The target is YhhH, an uncharacterized Escherichia coli protein: MSAEFMVICKKILFRNCVIVSLFVFTYNTWAQCNNNIKIMRKYESEGKYTVRNLVKNKAIALELAEIYVKNRYGQDAAEEEKPYEITELTTSWVVEGTIHSDQIAGGVFIIEIGKNDGRILNFGHGK

The starting design is an 81-residue helical minibinder: PPPIPPAEFRELLREVRSIVRKGLLQARDRRGGRLPTEEQFQRLLAWLEAVVREAFLPRGVSRARIREIARELAEYYAGFQ

The two are predicted to dock like this:
Amino acid sequence: MSAEFMVICKKILFRNCVIVSLFVFTYNTWAQCNNNIKIMRKYESEGKYTVRNLVKNKAIALELAEIYVKNRYGQDAAEEEKPYEITELTTSWVVEGTIHSDQIAGGVFIIEIGKNDGRILNFGHGK
Amino acid sequence: PPPIPPAEFRELLREVRSIVRKGLLQARDRRGGRLPTEEQFQRLLAWLEAVVREAFLPRGVSRARIREIARELAEYYAGFQ
Repeated sequence: MSAEFMVICKKILFRNCVIVSLFVFTYNTWAQCNNNIKIMRKYESEGKYTVRNLVKNKAIALELAEIYVKNRYGQDAAEEEKPYEITELTTSWVVEGTIHSDQIAGGVFIIEIGKNDGRILNFGHGK
Repeated sequence: PPPIPPAEFRELLREVRSIVRKGLLQARDRRGGRLPTEEQFQRLLAWLEAVVREAFLPRGVSRARIREIARELAEYYAGFQ
């Protein structure tokens, strides 16, 4: 029995255990999200100051990203990882720093910002 | 060393990284699901860098074709997440 076969079998077993655990976790998260959606629908007619379209364009998104990056990773990281790349999605902007090393896989910040209210949807940094 | 000037290689790699990142983001935006973790993304990129340096460029695969392959790879990888 080859070492390659054993490695493949271990990867399949690990992936299956991860998939099962994620399925249980995502089901519980989905039920909680449904309850939150119902609560929000109940109060939507009471809301008079719904915030929309605060982050209208990529220039605003880039400014917000820099503020968030400075706050979380410091001013040096915010400057060193320029210029920023930006991707427009349906309801969000994703901003990522630029790799300046000779390695394509190097770590920089990545942040996802909601178009309507500027909230952080995802925020991380590679190693 | 890559078979093109180092500055051109770095710029190609930045383009490839951007293409793969955008493809994964757009796939999630289009059909939901999960993005790879940053660690998974870094491993994919490291593999792709090696293939570009050691296989594609020495065989004369154009930079335009390499960018096209990066787009196809992002779509393919997104299908397994």

The site spans target strands carrying acidic E85, E96 and E112 and nonpolar V94 and I110, plus loops around L89 and I104. Initially, binder helix 1 pairs R10, R17, R21 and R28 with target acids, while helix 2 rests against target I104 and A105. All structures and binding effects here come from computer prediction, not experiment.

If the binder substitution R28->H were made, would binding suffer? Yes, it is predicted to suffer. Binder R28 forms a salt bridge with target E112, whereas histidine keeps no stable contact, probably because it is shorter and mostly uncharged.

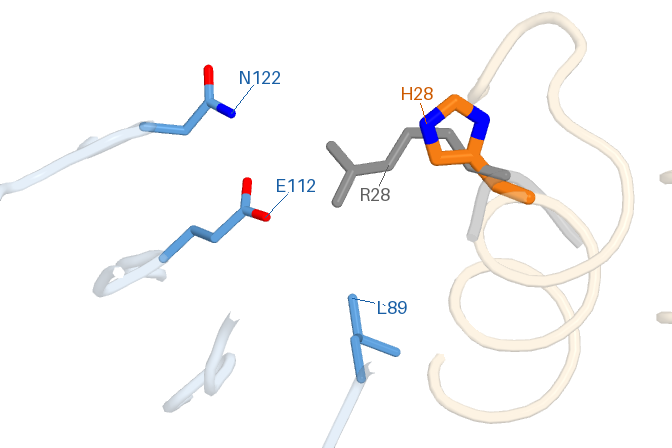
R28->H near target L89, E112 and N122, with the old side chain gray, the new one orange and target residues blue. Only one of the repeated predictions is pictured each time, with dashes for its possible hydrogen bonds; the text goes by what most predictions agree on, which may be fewer bonds.

Does the L13->F + R21->Y + K22->N mutant lose affinity? Yes, predicted affinity falls sharply. Beforehand, binder L13 lies against target I104, R21 meets target I110 and pairs with E96, and K22 grazes target T87. The mutant cannot be placed reliably. Losing the salt bridge may contribute, but no substitution is tested alone.

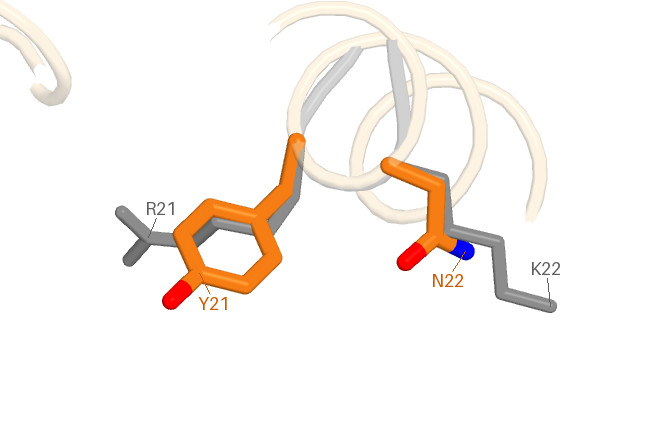
R21->Y + K22->N, with the old binder overlaid on the new pose.

Does D29->E leave affinity intact? No, modelled affinity drops steeply. Binder D29 rests on target L89 and hydrogen-bonds to T90, including its backbone. With glutamate, no dependable binding arrangement emerges. Since the charge is unchanged, this loop appears to need the shorter reach of aspartate.

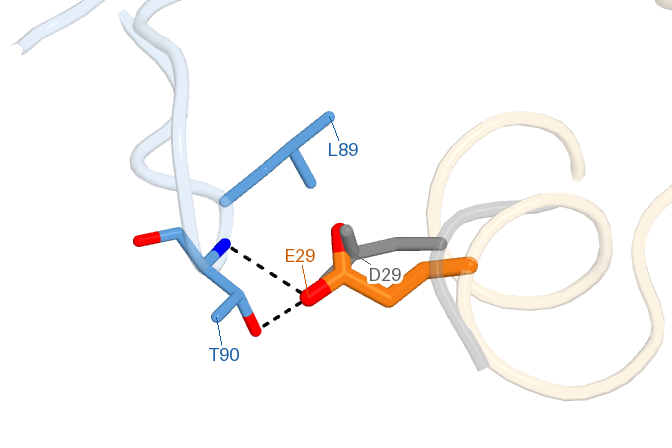
D29->E beside target L89 and T90.

Would R34->A + A50->R + E75->D improve, impair or maintain binding? It likely improves predicted binding, and this mutant becomes the current lead. None of these positions holds a target contact before or after, so local contacts do not explain the gain. The binder does sit differently: its helix 3 puts E72 and L73 against target I104, and Y76 against target A105, G106 and G126.

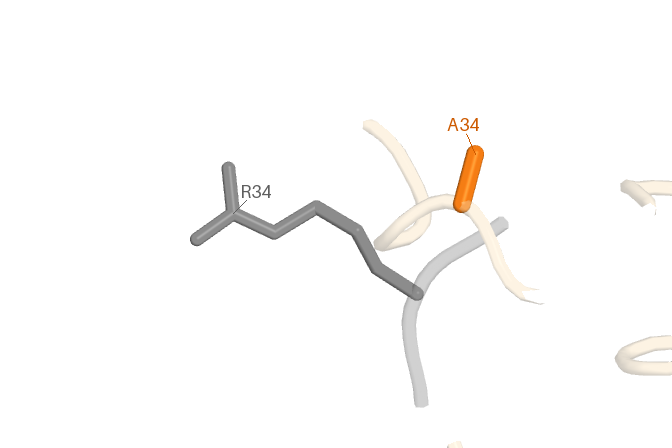
R34->A, with the old binder overlaid on the new pose.

If L73->M + Y76->S + F80->L were made in the current lead, would binding suffer? Yes, it is expected to suffer badly. These positions abandon the target's I104 loop and I110 as the binder shifts. Binder M73 now meets target V18, S76 skims target L22, and L80 lies on target L22 and F23. Removing two aromatic rings plausibly loosens the fit, though methionine may share the blame.

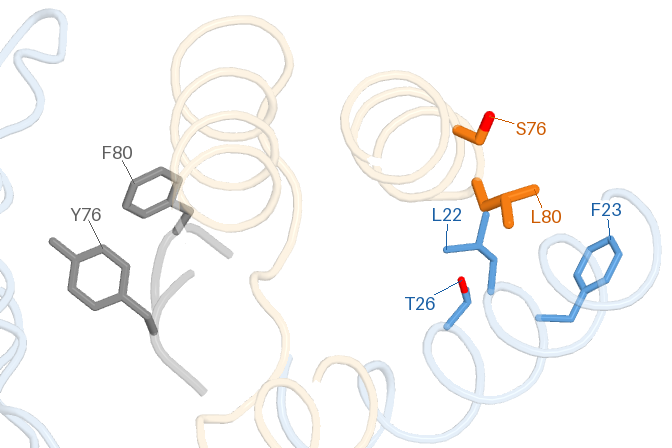
Y76->S + F80->L near target L22, F23 and T26, with the old binder overlaid.

Does the L24->F + A34->R + T37->S mutant lose affinity? Yes, computed affinity declines. The binder shifts and its R21 loses a salt bridge to target E85. Why is unclear, since none of the substituted positions steadily touches the target in either design.

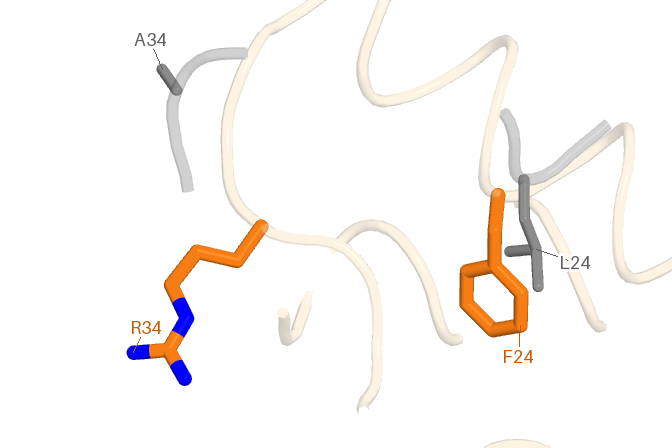
The binder substitutions L24->F + A34->R.

Does S18->A + L25->Y + E72->N leave affinity intact? No, predicted affinity plunges. In the current lead, S18 grazes target E85, L25 nestles against target T87, L89 and V94, and E72 leans on target I104. The mutant's placement is uncertain. Tyrosine may be too bulky for the leucine's spot, but its effect is not isolated.

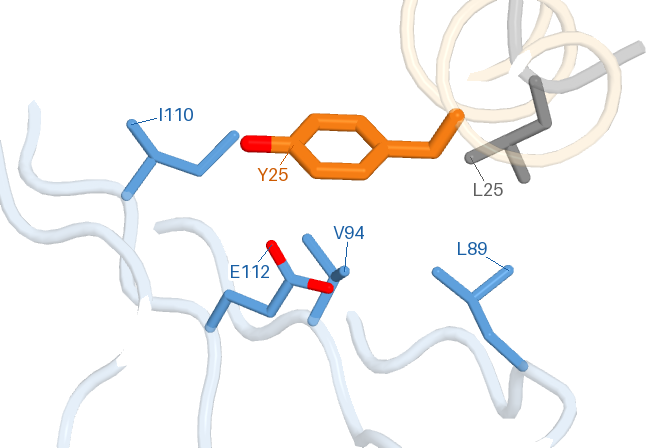
L25->Y near target L89, V94, I110 and E112, with the old binder overlaid.

Would R65->F improve, impair or maintain binding? It likely maintains modelled binding, and is not carried forward. Binder R65 only brushes target I104, so little seems lost when phenylalanine makes no lasting contact. New packing of binder L35 and F41 on the target's N-terminal segment brings no evident benefit.

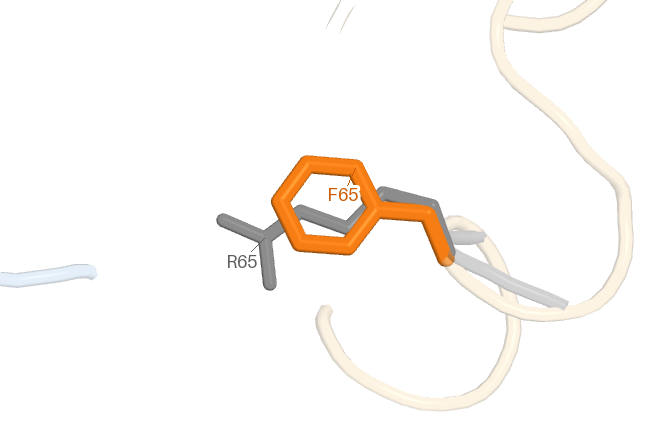
R65->F, with the old binder overlaid on the new pose.

If Y76->F were made, would binding suffer? Yes, weaker binding is predicted. Binder Y76 lies against target A105, G106 and G126, but phenylalanine keeps none of these contacts, and the binder shifts. The only chemical difference is the hydroxyl, which may help seat the ring against this backbone-rich surface.

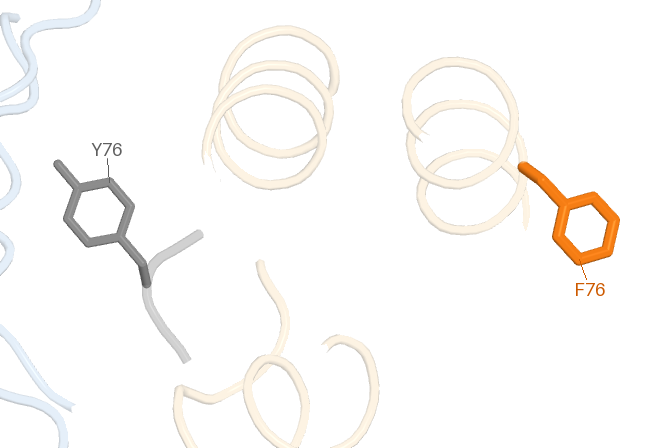
Y76->F, with the old binder overlaid on the new pose.

Does the K22->R + L35->A + L48->A mutant lose affinity? No, it gains predicted affinity and becomes the current lead. Binder R22 settles against target T87, which lysine only grazes, while positions 35 and 48 remain without stable contacts. Binder F80 adds packing with target E112 and N122, although R21 and L25 each lose some packing. Arginine's broad tip may help, but the alanines could also contribute.

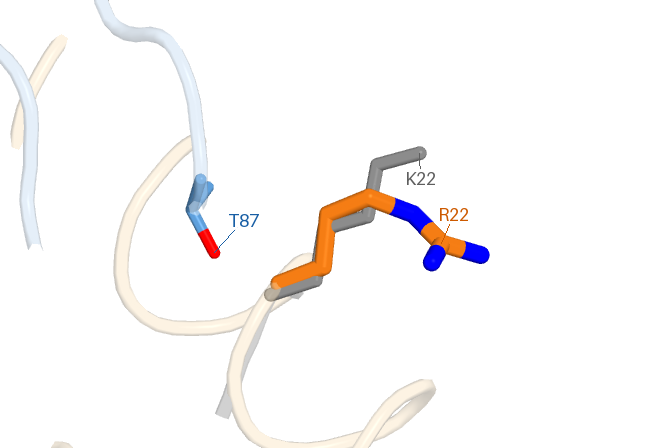
K22->R beside target T87.

Does R10->N + Y76->L + Q81->T leave affinity intact? No, computed affinity drops greatly. The binder shifts, and its position 10 trades a salt bridge with target D102 for a hydrogen bond to that residue's backbone. Binder L76 retains only target A105, and T81 lacks the hydrogen bond from Q81's backbone to target N122. Losing tyrosine is a plausible cause, given the Y76->F result.

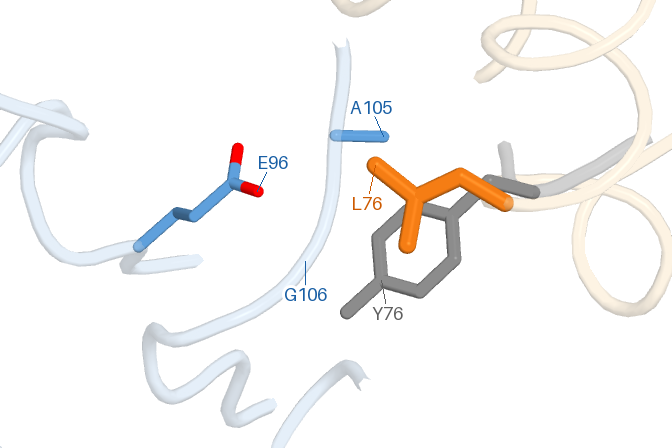
Y76->L near target E96, A105 and G106, with the old binder overlaid.

Would R14->H + R17->I + R21->N improve, impair or maintain binding? It likely impairs predicted binding severely. Binder R14 makes only glancing contacts, but R17 meets target I99 and hydrogen-bonds to the Q103 and I104 backbone, while binder R21 pairs with target E85 and E96. The mutant finds no convincing placement, presumably because this acidic site favors long, positive hydrogen-bond donors.

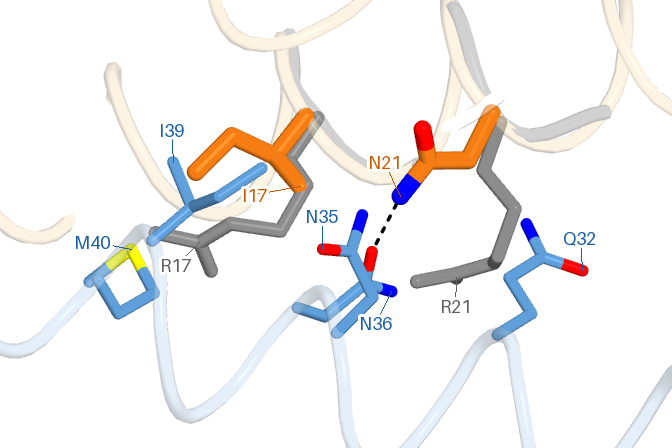
R17->I + R21->N near target Q32, N35, N36, I39 and M40, with the old binder overlaid.

If V16->A were made, would binding suffer? No, it is actually predicted to improve, making this mutant the current lead. Neither side chain steadily touches the target, so the effect seems indirect, perhaps reflecting alanine's stronger preference for helices. Elsewhere, binder F9 and R21 gain packing with target D102 and E96 respectively, and binder R17 loses its hydrogen bond to target Q103.

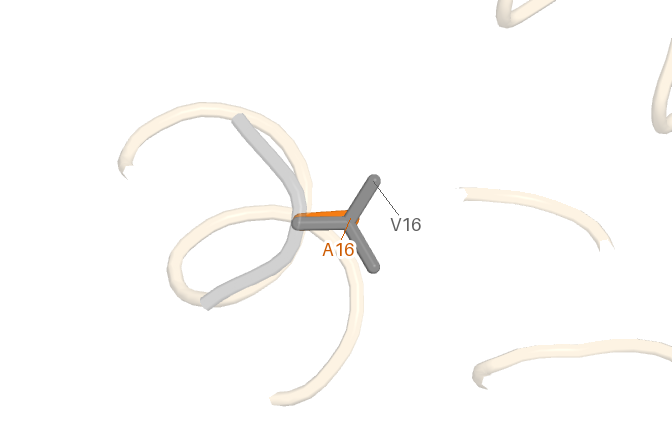
The binder substitution V16->A.

Does the L13->F + E15->R + F80->L mutant lose affinity? Yes, a large loss is expected. Binder position 13 still meets target I104, and position 15 stays out of steady contact. Binder F80, however, covers target V94, I110, E112 and N122, whereas leucine scarcely reaches I110. That lost coverage is a likely factor, though binder F9 and R10 also lose packing with target D102.

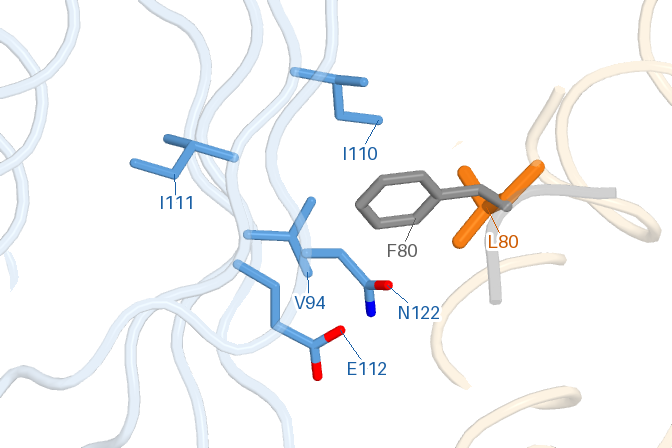
F80->L near target V94, I110, E112 and N122.

Does R10->N leave affinity intact? Yes, modelled affinity is about the same, and the current lead keeps R10. Asparagine still touches target D102 but gives up the salt bridge and the contact with target S101. This charge pair therefore seems dispensable, and R10->N alone probably does not explain the earlier triple mutant's decline.

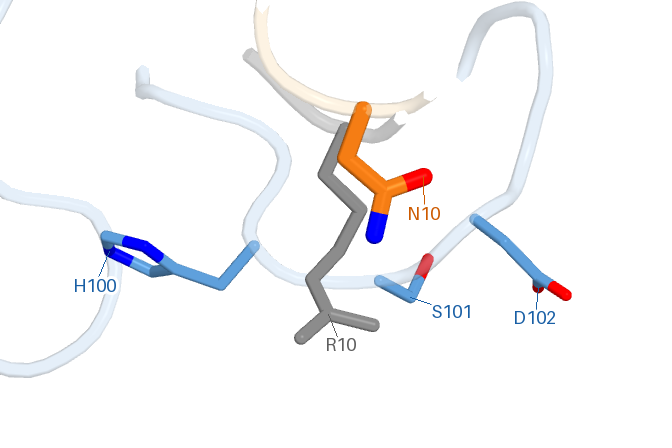
R10->N beside target H100, S101 and D102.

Would S18->R + R22->I + R28->H improve, impair or maintain binding? It likely impairs computed binding. Binder position 18 only skims target E85 either way, I22 has less contact with target T87 than arginine does, and H28 lacks the salt bridge to target E112. This agrees with R28->H alone, although the other substitutions may matter.

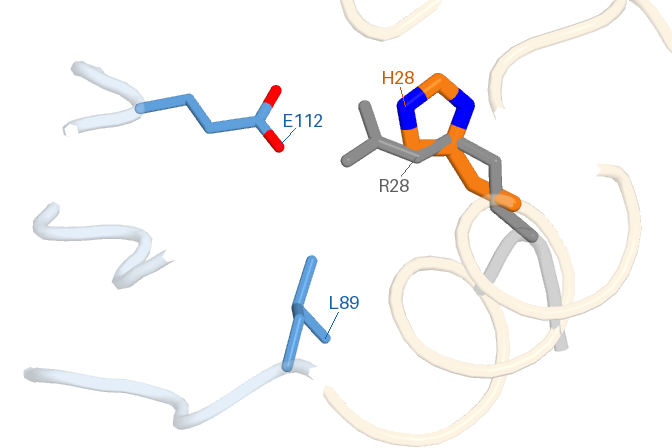
R28->H beside target L89 and E112.

The best design carries V16->A + K22->R + R34->A + L35->A + L48->A + A50->R + E75->D. It has a confidently modelled interface and is predicted to bind far better than the start.

Its sequence is: PPPIPPAEFRELLREARSIVRRGLLQARDRRGGAAPTEEQFQRLLAWAERVVREAFLPRGVSRARIREIARELADYYAGFQ

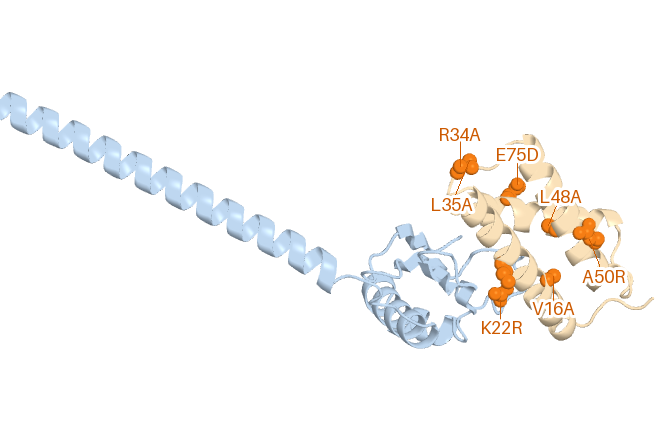
The final complex, with the target pale blue, the binder pale orange and side chains that differ from the start as orange spheres.

For this target, the predictions favor long, positive side chains along binder helix 1: R21 facing target E85 and E96, R28 facing target E112, R17 reaching the target's I104 backbone, and possibly R22 against target T87. They also favor a short acid, binder D29, at target T90. Binder L13, I69 and L73 supply nonpolar packing around target I104, and binder L25 covers target T87 and V94.

Aromatic residues complete the predicted interface, with binder Y76 on target A105 and G106, Y77 hydrogen-bonding to target E96, and F80 spread over target V94 and I110. Single substitutions support R28, D29, Y76 and the non-contacting A16 most directly, while positions 10 and 65 tolerate the replacements tried. The predictions argue against lengthening D29, putting histidine at 28 or removing the Y76 hydroxyl and, less certainly, against enlarging L25, shrinking F80 or stripping the arginines from 17 and 21.